The target is the ribosome-associated translation inhibitor RaiA from a Lentisphaerota bacterium, or possibly one domain of it.

Target sequence: MSIEITARHAKIHDRLQDYARGKADGLCLDFPKIENVHVILEFERHVYRAQVVVQSKGAQVVGVGEHEENVVTAIDEAMEKATRQLRKQREKRVEARHGA

Starting antibody Fv, numbered sequentially along each chain: VH: EVQLQESGPSLVKPSQTLSLTCSVTGDSVSSGSSSWIRKFPGNKLEYMGYIKSKGKTTYHPSLKSRISITRDTSKNQYYLQLNSVTTEDTATYYCARRGLAYWGQGTSVTVSS VL: DIVLTQSPATLSVTPGDSVSLSCRASQSVAIALHWYQQKSHESPRLLIKYESILLSGIPSRFSGSGSGTDFTLSINSVETEDFGMYFCQQNRKSPKTFGGGTKLEIK

Here is the predicted structure of the unmutated complex.
Amino acid sequence: MSIEITARHAKIHDRLQDYARGKADGLCLDFPKIENVHVILEFERHVYRAQVVVQSKGAQVVGVGEHEENVVTAIDEAMEKATRQLRKQREKRVEARHGA
Amino acid sequence: EVQLQESGPSLVKPSQTLSLTCSVTGDSVSSGSSSWIRKFPGNKLEYMGYIKSKGKTTYHPSLKSRISITRDTSKNQYYLQLNSVTTEDTATYYCARRGLAYWGQGTSVTVSS
Amino acid sequence: DIVLTQSPATLSVTPGDSVSLSCRASQSVAIALHWYQQKSHESPRLLIKYESILLSGIPSRFSGSGSGTDFTLSINSVETEDFGMYFCQQNRKSPKTFGGGTKLEIK
């Protein structure tokens, strides 16, 4: 399991990257089957953007968040979207076992 | 060198509408969020609301029924309208931009008969 | 609404003292907690964003720490120019809110 944070703008200070890493760590704890998490942080055209790409066995989940003022909000939104998709995948696996 | 300057009346009668202008230089109102904040007597700060770069507004719930924030991108200005004012609206009003990184000098408004 | 409680309300010190100002949030704001200074007859000035990022031009004697609900602004060796009001502000959840402020004054 690995976590990678990519910051594509000088306005994305180290403390913000540390925040993203902490959220990715928490994601990996909640979903042990995760193999890789890549968080991409950008600031373009006056908008902060966070993209979370999660690789699991045979599956990929992508969450995206954006905010004009607050990179923490962008990161939180991206993580929430990724979490929702991971929960759906886990629930689908549980239902398949149960129905079998 | 981003500069913000508030302008408008210093005295408004109860039940009237308070109208303020924020003039912006060194930055475009269409390229970031534009906010209004007020400071009451006693040093209490209230975030009133903002208008996003694409024109969507968000207002403090307690003001939602009587506040309007608008802008004119050709004049590089944005505006506050606060309807039906009372003496409780007496405050120093500030415009601020880019997540409160840039502030105007503030304008004192008294609501009195 | 997230309530930010600042303490103490007033802090009286002599130049050269080191001080800590507290801001407590009624629920977690993660790192979306910012500190402002407002001197008499001036506009607020952003000192620290995201709990610990010092703005360009702010003296290194200012520092911030904390996360979640408990935050601290520290001033190492207060100078005469530091007296005034200090406010914390959160922007994690709408509506954005400010603390009630701490007045830093000369003893």

All structures and binding outcomes here were computed, with no laboratory measurement of affinity behind them.

## Variant 1: heavy S33N + light I53N

Heavy S33N + light I53N was predicted to bind worse than the starting design. Heavy S33, in CDR-H1, had hydrogen-bonded to target E69, while light I53, in CDR-L2, had rested against target H13 and R15. The variant could not be placed reliably on the target. Asparagine might have been too long for the first site or too polar for the second, but the pair did not separate these possibilities.

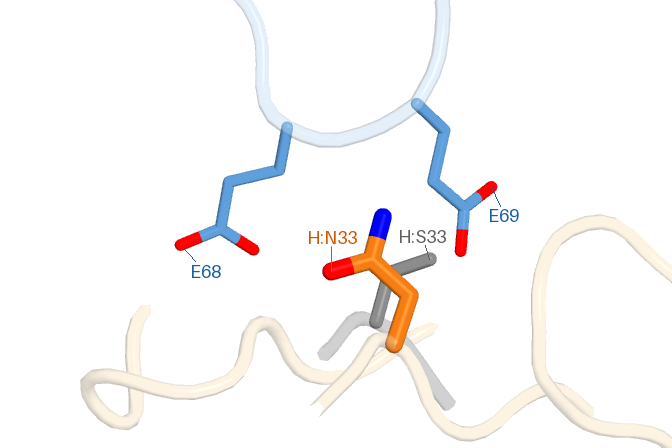
Heavy S33N near target E68 and E69, with the old side chain gray, the new one orange and target residues blue. The close-ups each come from a single predicted structure, whose polar contacts are dashed; a bond that most other predictions lack is treated as absent in the text.

## Variant 2: heavy S31T + light N91D

With heavy S31T + light N91D, computed binding stayed about the same. Threonine in CDR-H1 met target H46 as serine had. In CDR-L3, aspartate kept the backbone and side-chain hydrogen bonds to target N70, though it lost some close packing. Its similar shape probably let it stand in for asparagine.

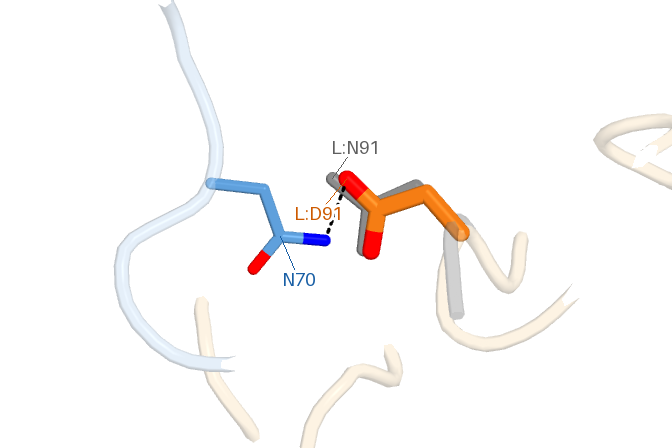
Light N91D beside target N70.

## Variant 3: light I31N + light A32Q

Computed binding fell sharply with light I31N + light A32Q, and no dependable pose emerged. In CDR-L1, light I31 had nestled among target R15, Y19 and V72, a helical surface suited to a hydrophobic side chain. Light A32 had just grazed target N70 and V72. Making the first position polar may have spoiled the packing, and glutamine may have crowded the second.

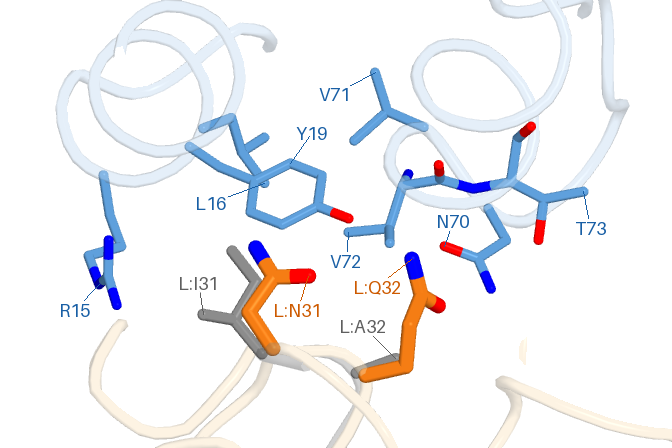
Light I31N + light A32Q laid onto the earlier design's pose, near target R15, L16, Y19 and N70 to T73.

## Variant 4: light R92Q

Light R92Q left predicted binding essentially unchanged. This CDR-L3 arginine had formed a salt bridge with target D76 but also sat near the positive charge of target K23. Glutamine hydrogen-bonded to D76 instead, and light Y50 lost its packing against target V71. Relief from repulsion may have offset the lost salt bridge. The starting design remained the best design so far.

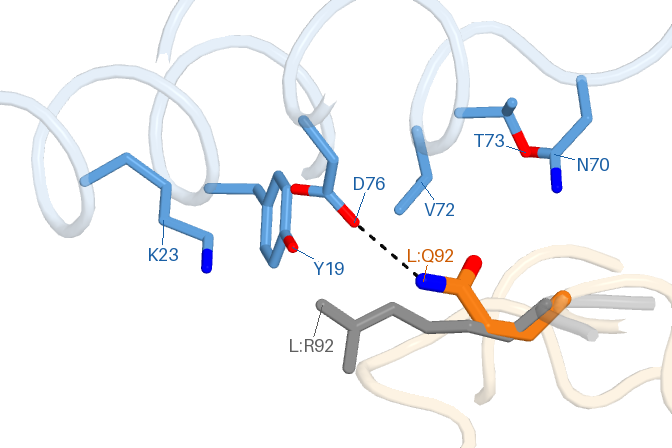
Light R92Q among target Y19, K23, V72 and D76.

## Variant 5: heavy G32Y + light R92I

Heavy G32Y + light R92I was predicted to bind better and became the best design so far. Heavy G32, in CDR-H1, had only brushed target E68. Tyrosine reached target H46, lying against it and forming a hydrogen bond, while heavy R98 lost its own bond to that histidine.

Isoleucine at light 92 traded the arginine's mixed electrostatics for hydrophobic contact with target V72, and light I53 gained contact with target L16. Both new side chains suited their partners, so neither could take the credit alone.

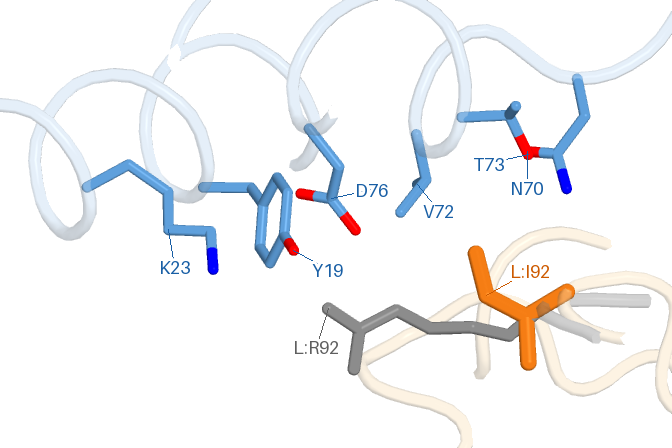
Light R92I among target Y19, K23, V72 and D76.

## Variant 6: light A30V

Computed binding went down with light A30V, which was not kept. Alanine and valine both lay against target Y19 from CDR-L1, so the contacts did not explain the loss. A larger hydrophobic group was evidently no automatic benefit beside this ring.

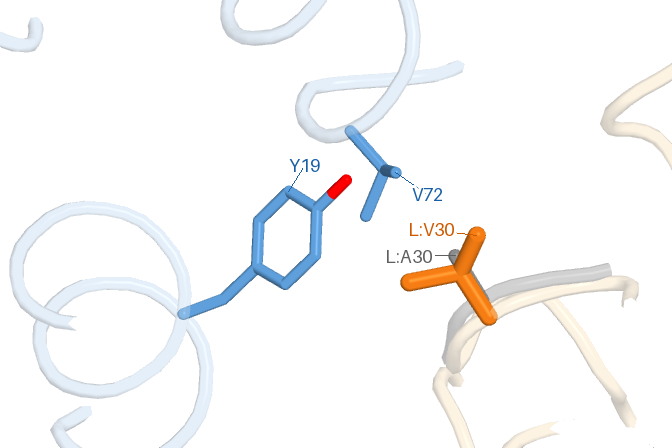
Light A30V near target Y19 and V72.

## Variant 7: heavy R98K + light E51D

Heavy R98K + light E51D made no real difference to predicted binding. Heavy R98, in CDR-H3, no longer had a consistent target partner, and lysine found none. In CDR-L2, the shorter aspartate lost the glutamate's packing against target R15 but preserved the salt bridge, suggesting that either acid could serve there.

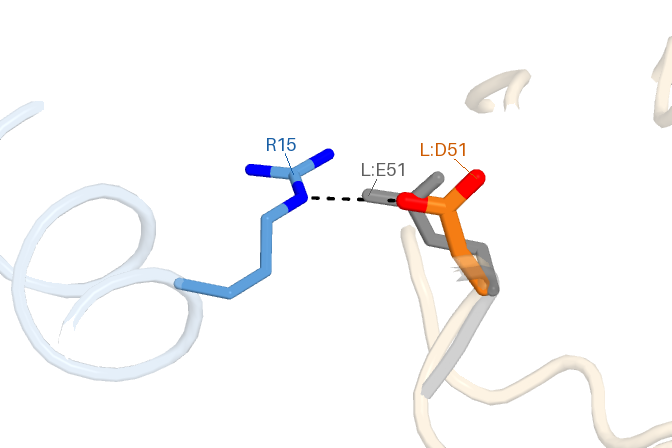
Light E51D opposite target R15.

## Variant 8: light Y50F + light N91K

Light Y50F + light N91K was predicted to bind far worse, and its pose was uncertain. Light Y50, in CDR-L2, had fitted against target L16, N70, V71 and V72 and hydrogen-bonded to the backbone of target E69 and V71. Phenylalanine kept the ring but lacked the hydroxyl. Meanwhile, a long, positive lysine replaced the compact light N91 that had bonded to target N70. Either mutation could have disrupted this closely fitted region.

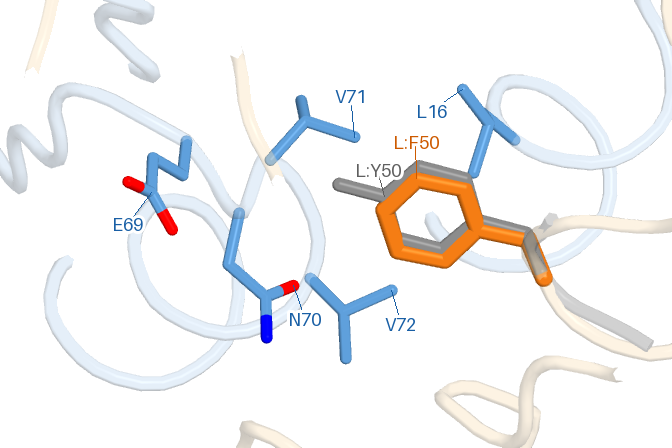
Light Y50F beside target L16 and E69 to V72.

## Variant 9: heavy S31L

Computed binding went up with heavy S31L, and the mutation was carried forward. Serine had by then been making only glancing contact with target H46, whereas leucine settled against it. The longer nonpolar side chain probably covered more of the histidine, complementing the neighboring heavy Y32. Threonine, tried earlier in a pair, had offered less reach.

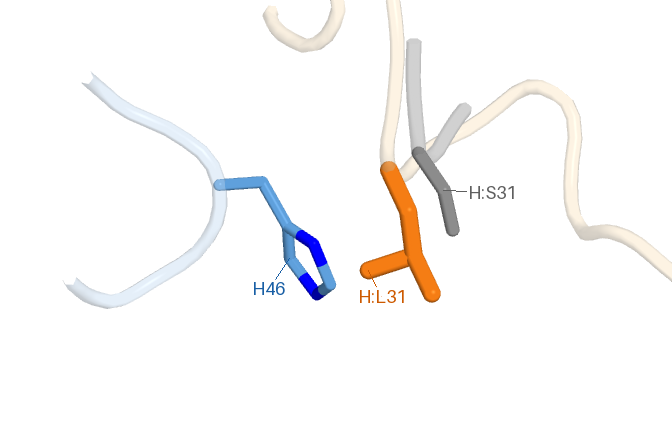
Heavy S31L beside target H46.

## Variant 10: heavy S33Y + heavy S53I

The combination heavy S33Y + heavy S53I was predicted to bind worse than the best design so far. The serines had made side-chain hydrogen bonds to target E69 and E68, respectively. Tyrosine instead spread across target H67, E68 and E69, while isoleucine, in CDR-H2, lay against E68 and retained only the backbone bond.

Heavy G99 gained a backbone bond to target E69, but heavy K52 lost contact with target E68, and light N91 lost part of its hold on target N70. Extra bulk seemed a poor exchange for small hydroxyl donors on this acidic loop.

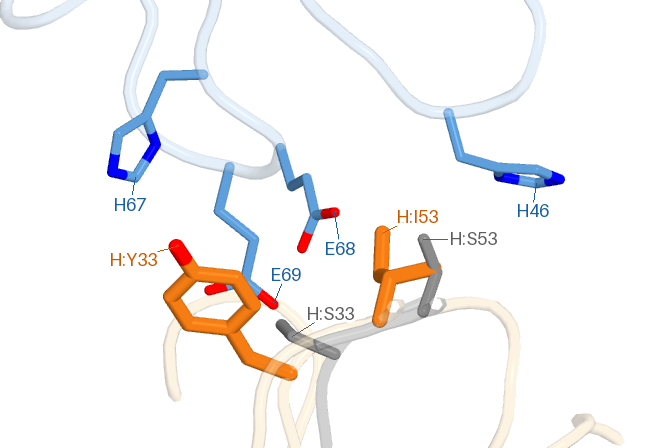
Heavy S33Y + heavy S53I near target H46, H67, E68 and E69.

## Variant 11: heavy G99A + light A30T

Heavy G99A + light A30T raised computed binding, and both mutations were kept. In CDR-H3, the added methyl turned a marginal contact with target E69 into proper packing. Threonine at light 30 met target Y19, as alanine had. The new contact made heavy A99 a plausible contributor, especially as the similarly shaped valine had lowered predicted binding at light 30. Threonine is more polar, however, and neither mutation was tested alone.

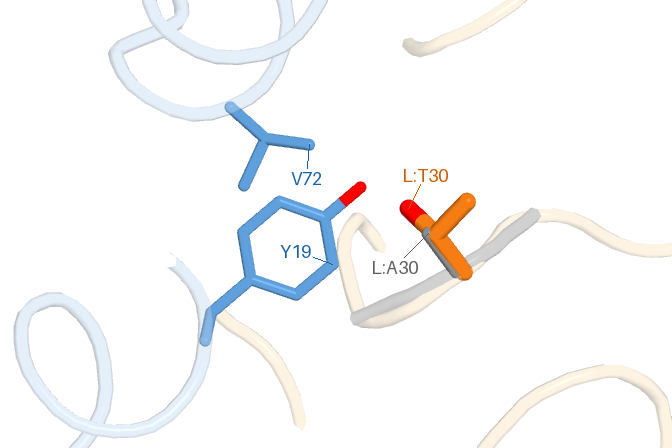
Light A30T near target Y19 and V72.

## Variant 12: light A32S

Light A32S was predicted to bind better and became the best design so far. Alanine had scarcely reached target N70, but serine hydrogen-bonded to it, joining light Y50 and light N91 around that residue. The hydroxyl probably helped by supplying a polar partner with little added volume, unlike the much larger glutamine in variant 3.

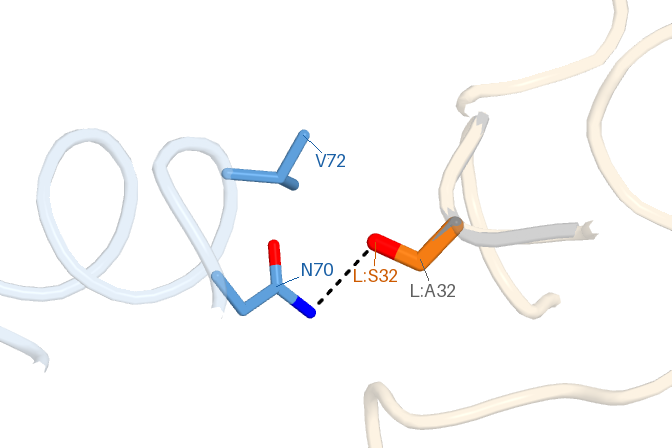
Light A32S near target N70 and V72.

## Variant 13: heavy L100M

Predicted binding held roughly level with heavy L100M, so leucine stayed. Neither side chain at this CDR-H3 position made lasting contact with the target. Heavy K52 lost its packing against target E68, with no evident cost.

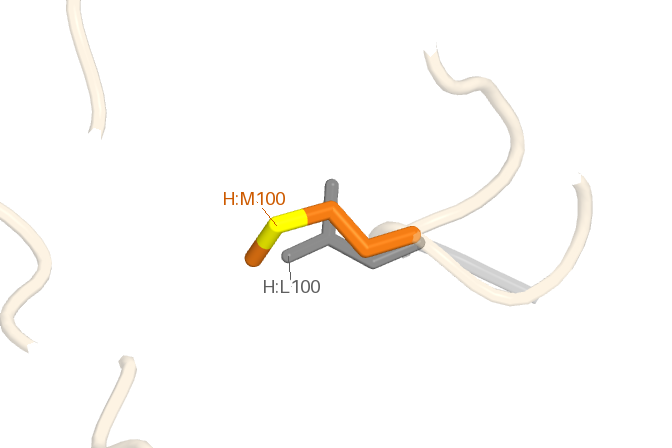
Heavy L100M, with no target residue close enough to be drawn.

## Variant 14: light I53V + light N91D

For light I53V + light N91D, computed binding was about the same, and neither mutation was adopted. Valine still met target H13 and R15 but fell short of target L16. Aspartate again preserved the hydrogen bonds to target N70. Elsewhere, light E51 gained packing against target R15, and light Y50 lost its bond to target N70.

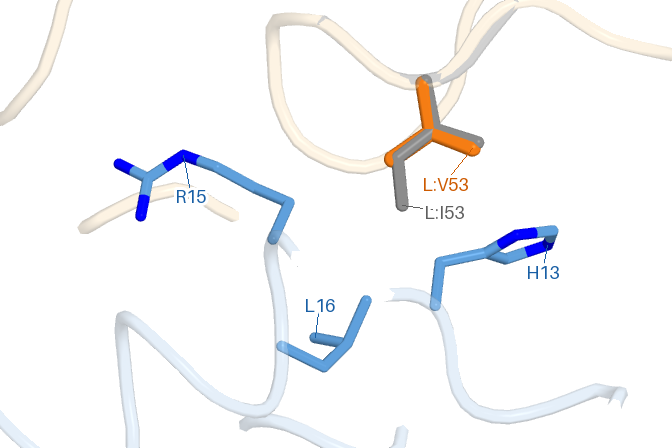
Light I53V beside target H13, R15 and L16.

## Variant 15: heavy A99E

Heavy A99E was predicted to bind worse and was dropped. Glutamate kept the alanine's contact with target E69 and added a hydrogen bond to the backbone of target N70, while light Y50 lost its bond to that asparagine. The same loss had been tolerated in variant 14, so the likelier cost was placing a larger, negative side chain against an already acidic loop.

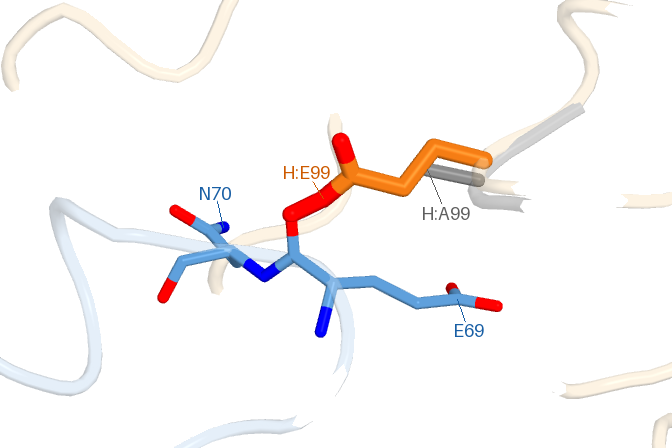
Heavy A99E near target E69 and N70.

## Variant 16: light I53V

On its own, light I53V left computed binding about level. Contact with target H13 and R15 persisted, while the contact with target L16 and the bond from light Y50 to target N70 again disappeared. These appeared dispensable, and the match with variant 14 suggested that light N91D was close to neutral too. Isoleucine was retained.

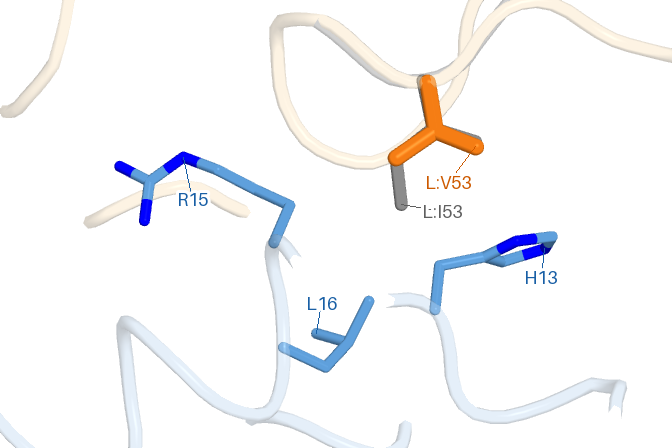
Light I53V alone, beside target H13, R15 and L16.

## Variant 17: light Y50A

Computed binding dropped steeply with light Y50A. Tyrosine had covered target L16, V71 and V72 and hydrogen-bonded to target N70 and the backbone of E69 and V71. Alanine only skimmed target R15 and L16. This single mutation pointed to light Y50 as an anchor, though it removed ring and hydroxyl together and left their separate contributions unresolved.

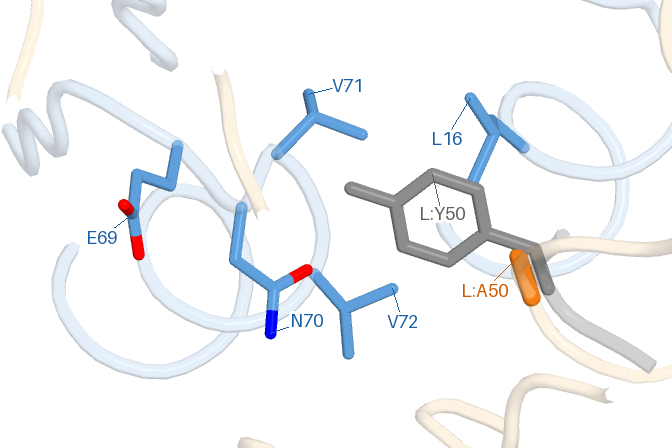
Light Y50A beside target L16 and E69 to V72.

## The final design

The best design overall was variant 12, carrying heavy S31L + G32Y + G99A and light A30T + A32S + R92I. It was predicted to bind far better than the starting design, with a confidently modelled interface.

Final sequence: VH: EVQLQESGPSLVKPSQTLSLTCSVTGDSVSLYSSSWIRKFPGNKLEYMGYIKSKGKTTYHPSLKSRISITRDTSKNQYYLQLNSVTTEDTATYYCARRALAYWGQGTSVTVSS VL: DIVLTQSPATLSVTPGDSVSLSCRASQSVTISLHWYQQKSHESPRLLIKYESILLSGIPSRFSGSGSGTDFTLSINSVETEDFGMYFCQQNIKSPKTFGGGTKLEIK

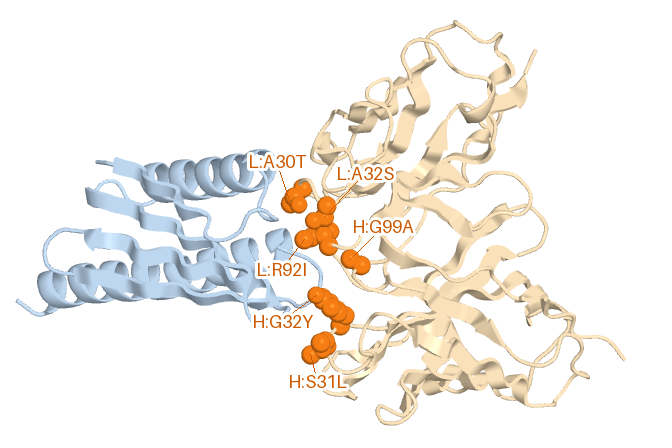
The final complex, with the target pale blue, the binder pale orange and side chains that differ from the start as orange spheres.

## What the predictions favored

On the helical surface formed by target R15, L16, Y19, V71 and V72, the predictions favored hydrophobic cover. Tyrosine at light 50 had the clearest support, accompanied by isoleucine at light 31 and 92 and isoleucine or valine at light 53. An acid at light 51 paired with target R15. Beside target Y19, light 30 accommodated alanine or threonine, while valine was disfavored.

The target's E68 to N70 loop called for mostly compact partners: serines at heavy 33 and 53, alanine at heavy 99, serine at light 32, and asparagine or aspartate at light 91. Light K96 supplied a salt bridge to target E69, although it was never varied. Target H46 suited larger side chains, with leucine at heavy 31 supported on its own and tyrosine at heavy 32 as part of a pair.

The predictions argued most directly against truncating light Y50 or putting glutamate at heavy 99. Paired mutations also cautioned against asparagine at light 31 or 53, removing the hydroxyl of light Y50, and larger residues at heavy 33, heavy 53, light 32 or light 91, without establishing which partner in each pair was responsible.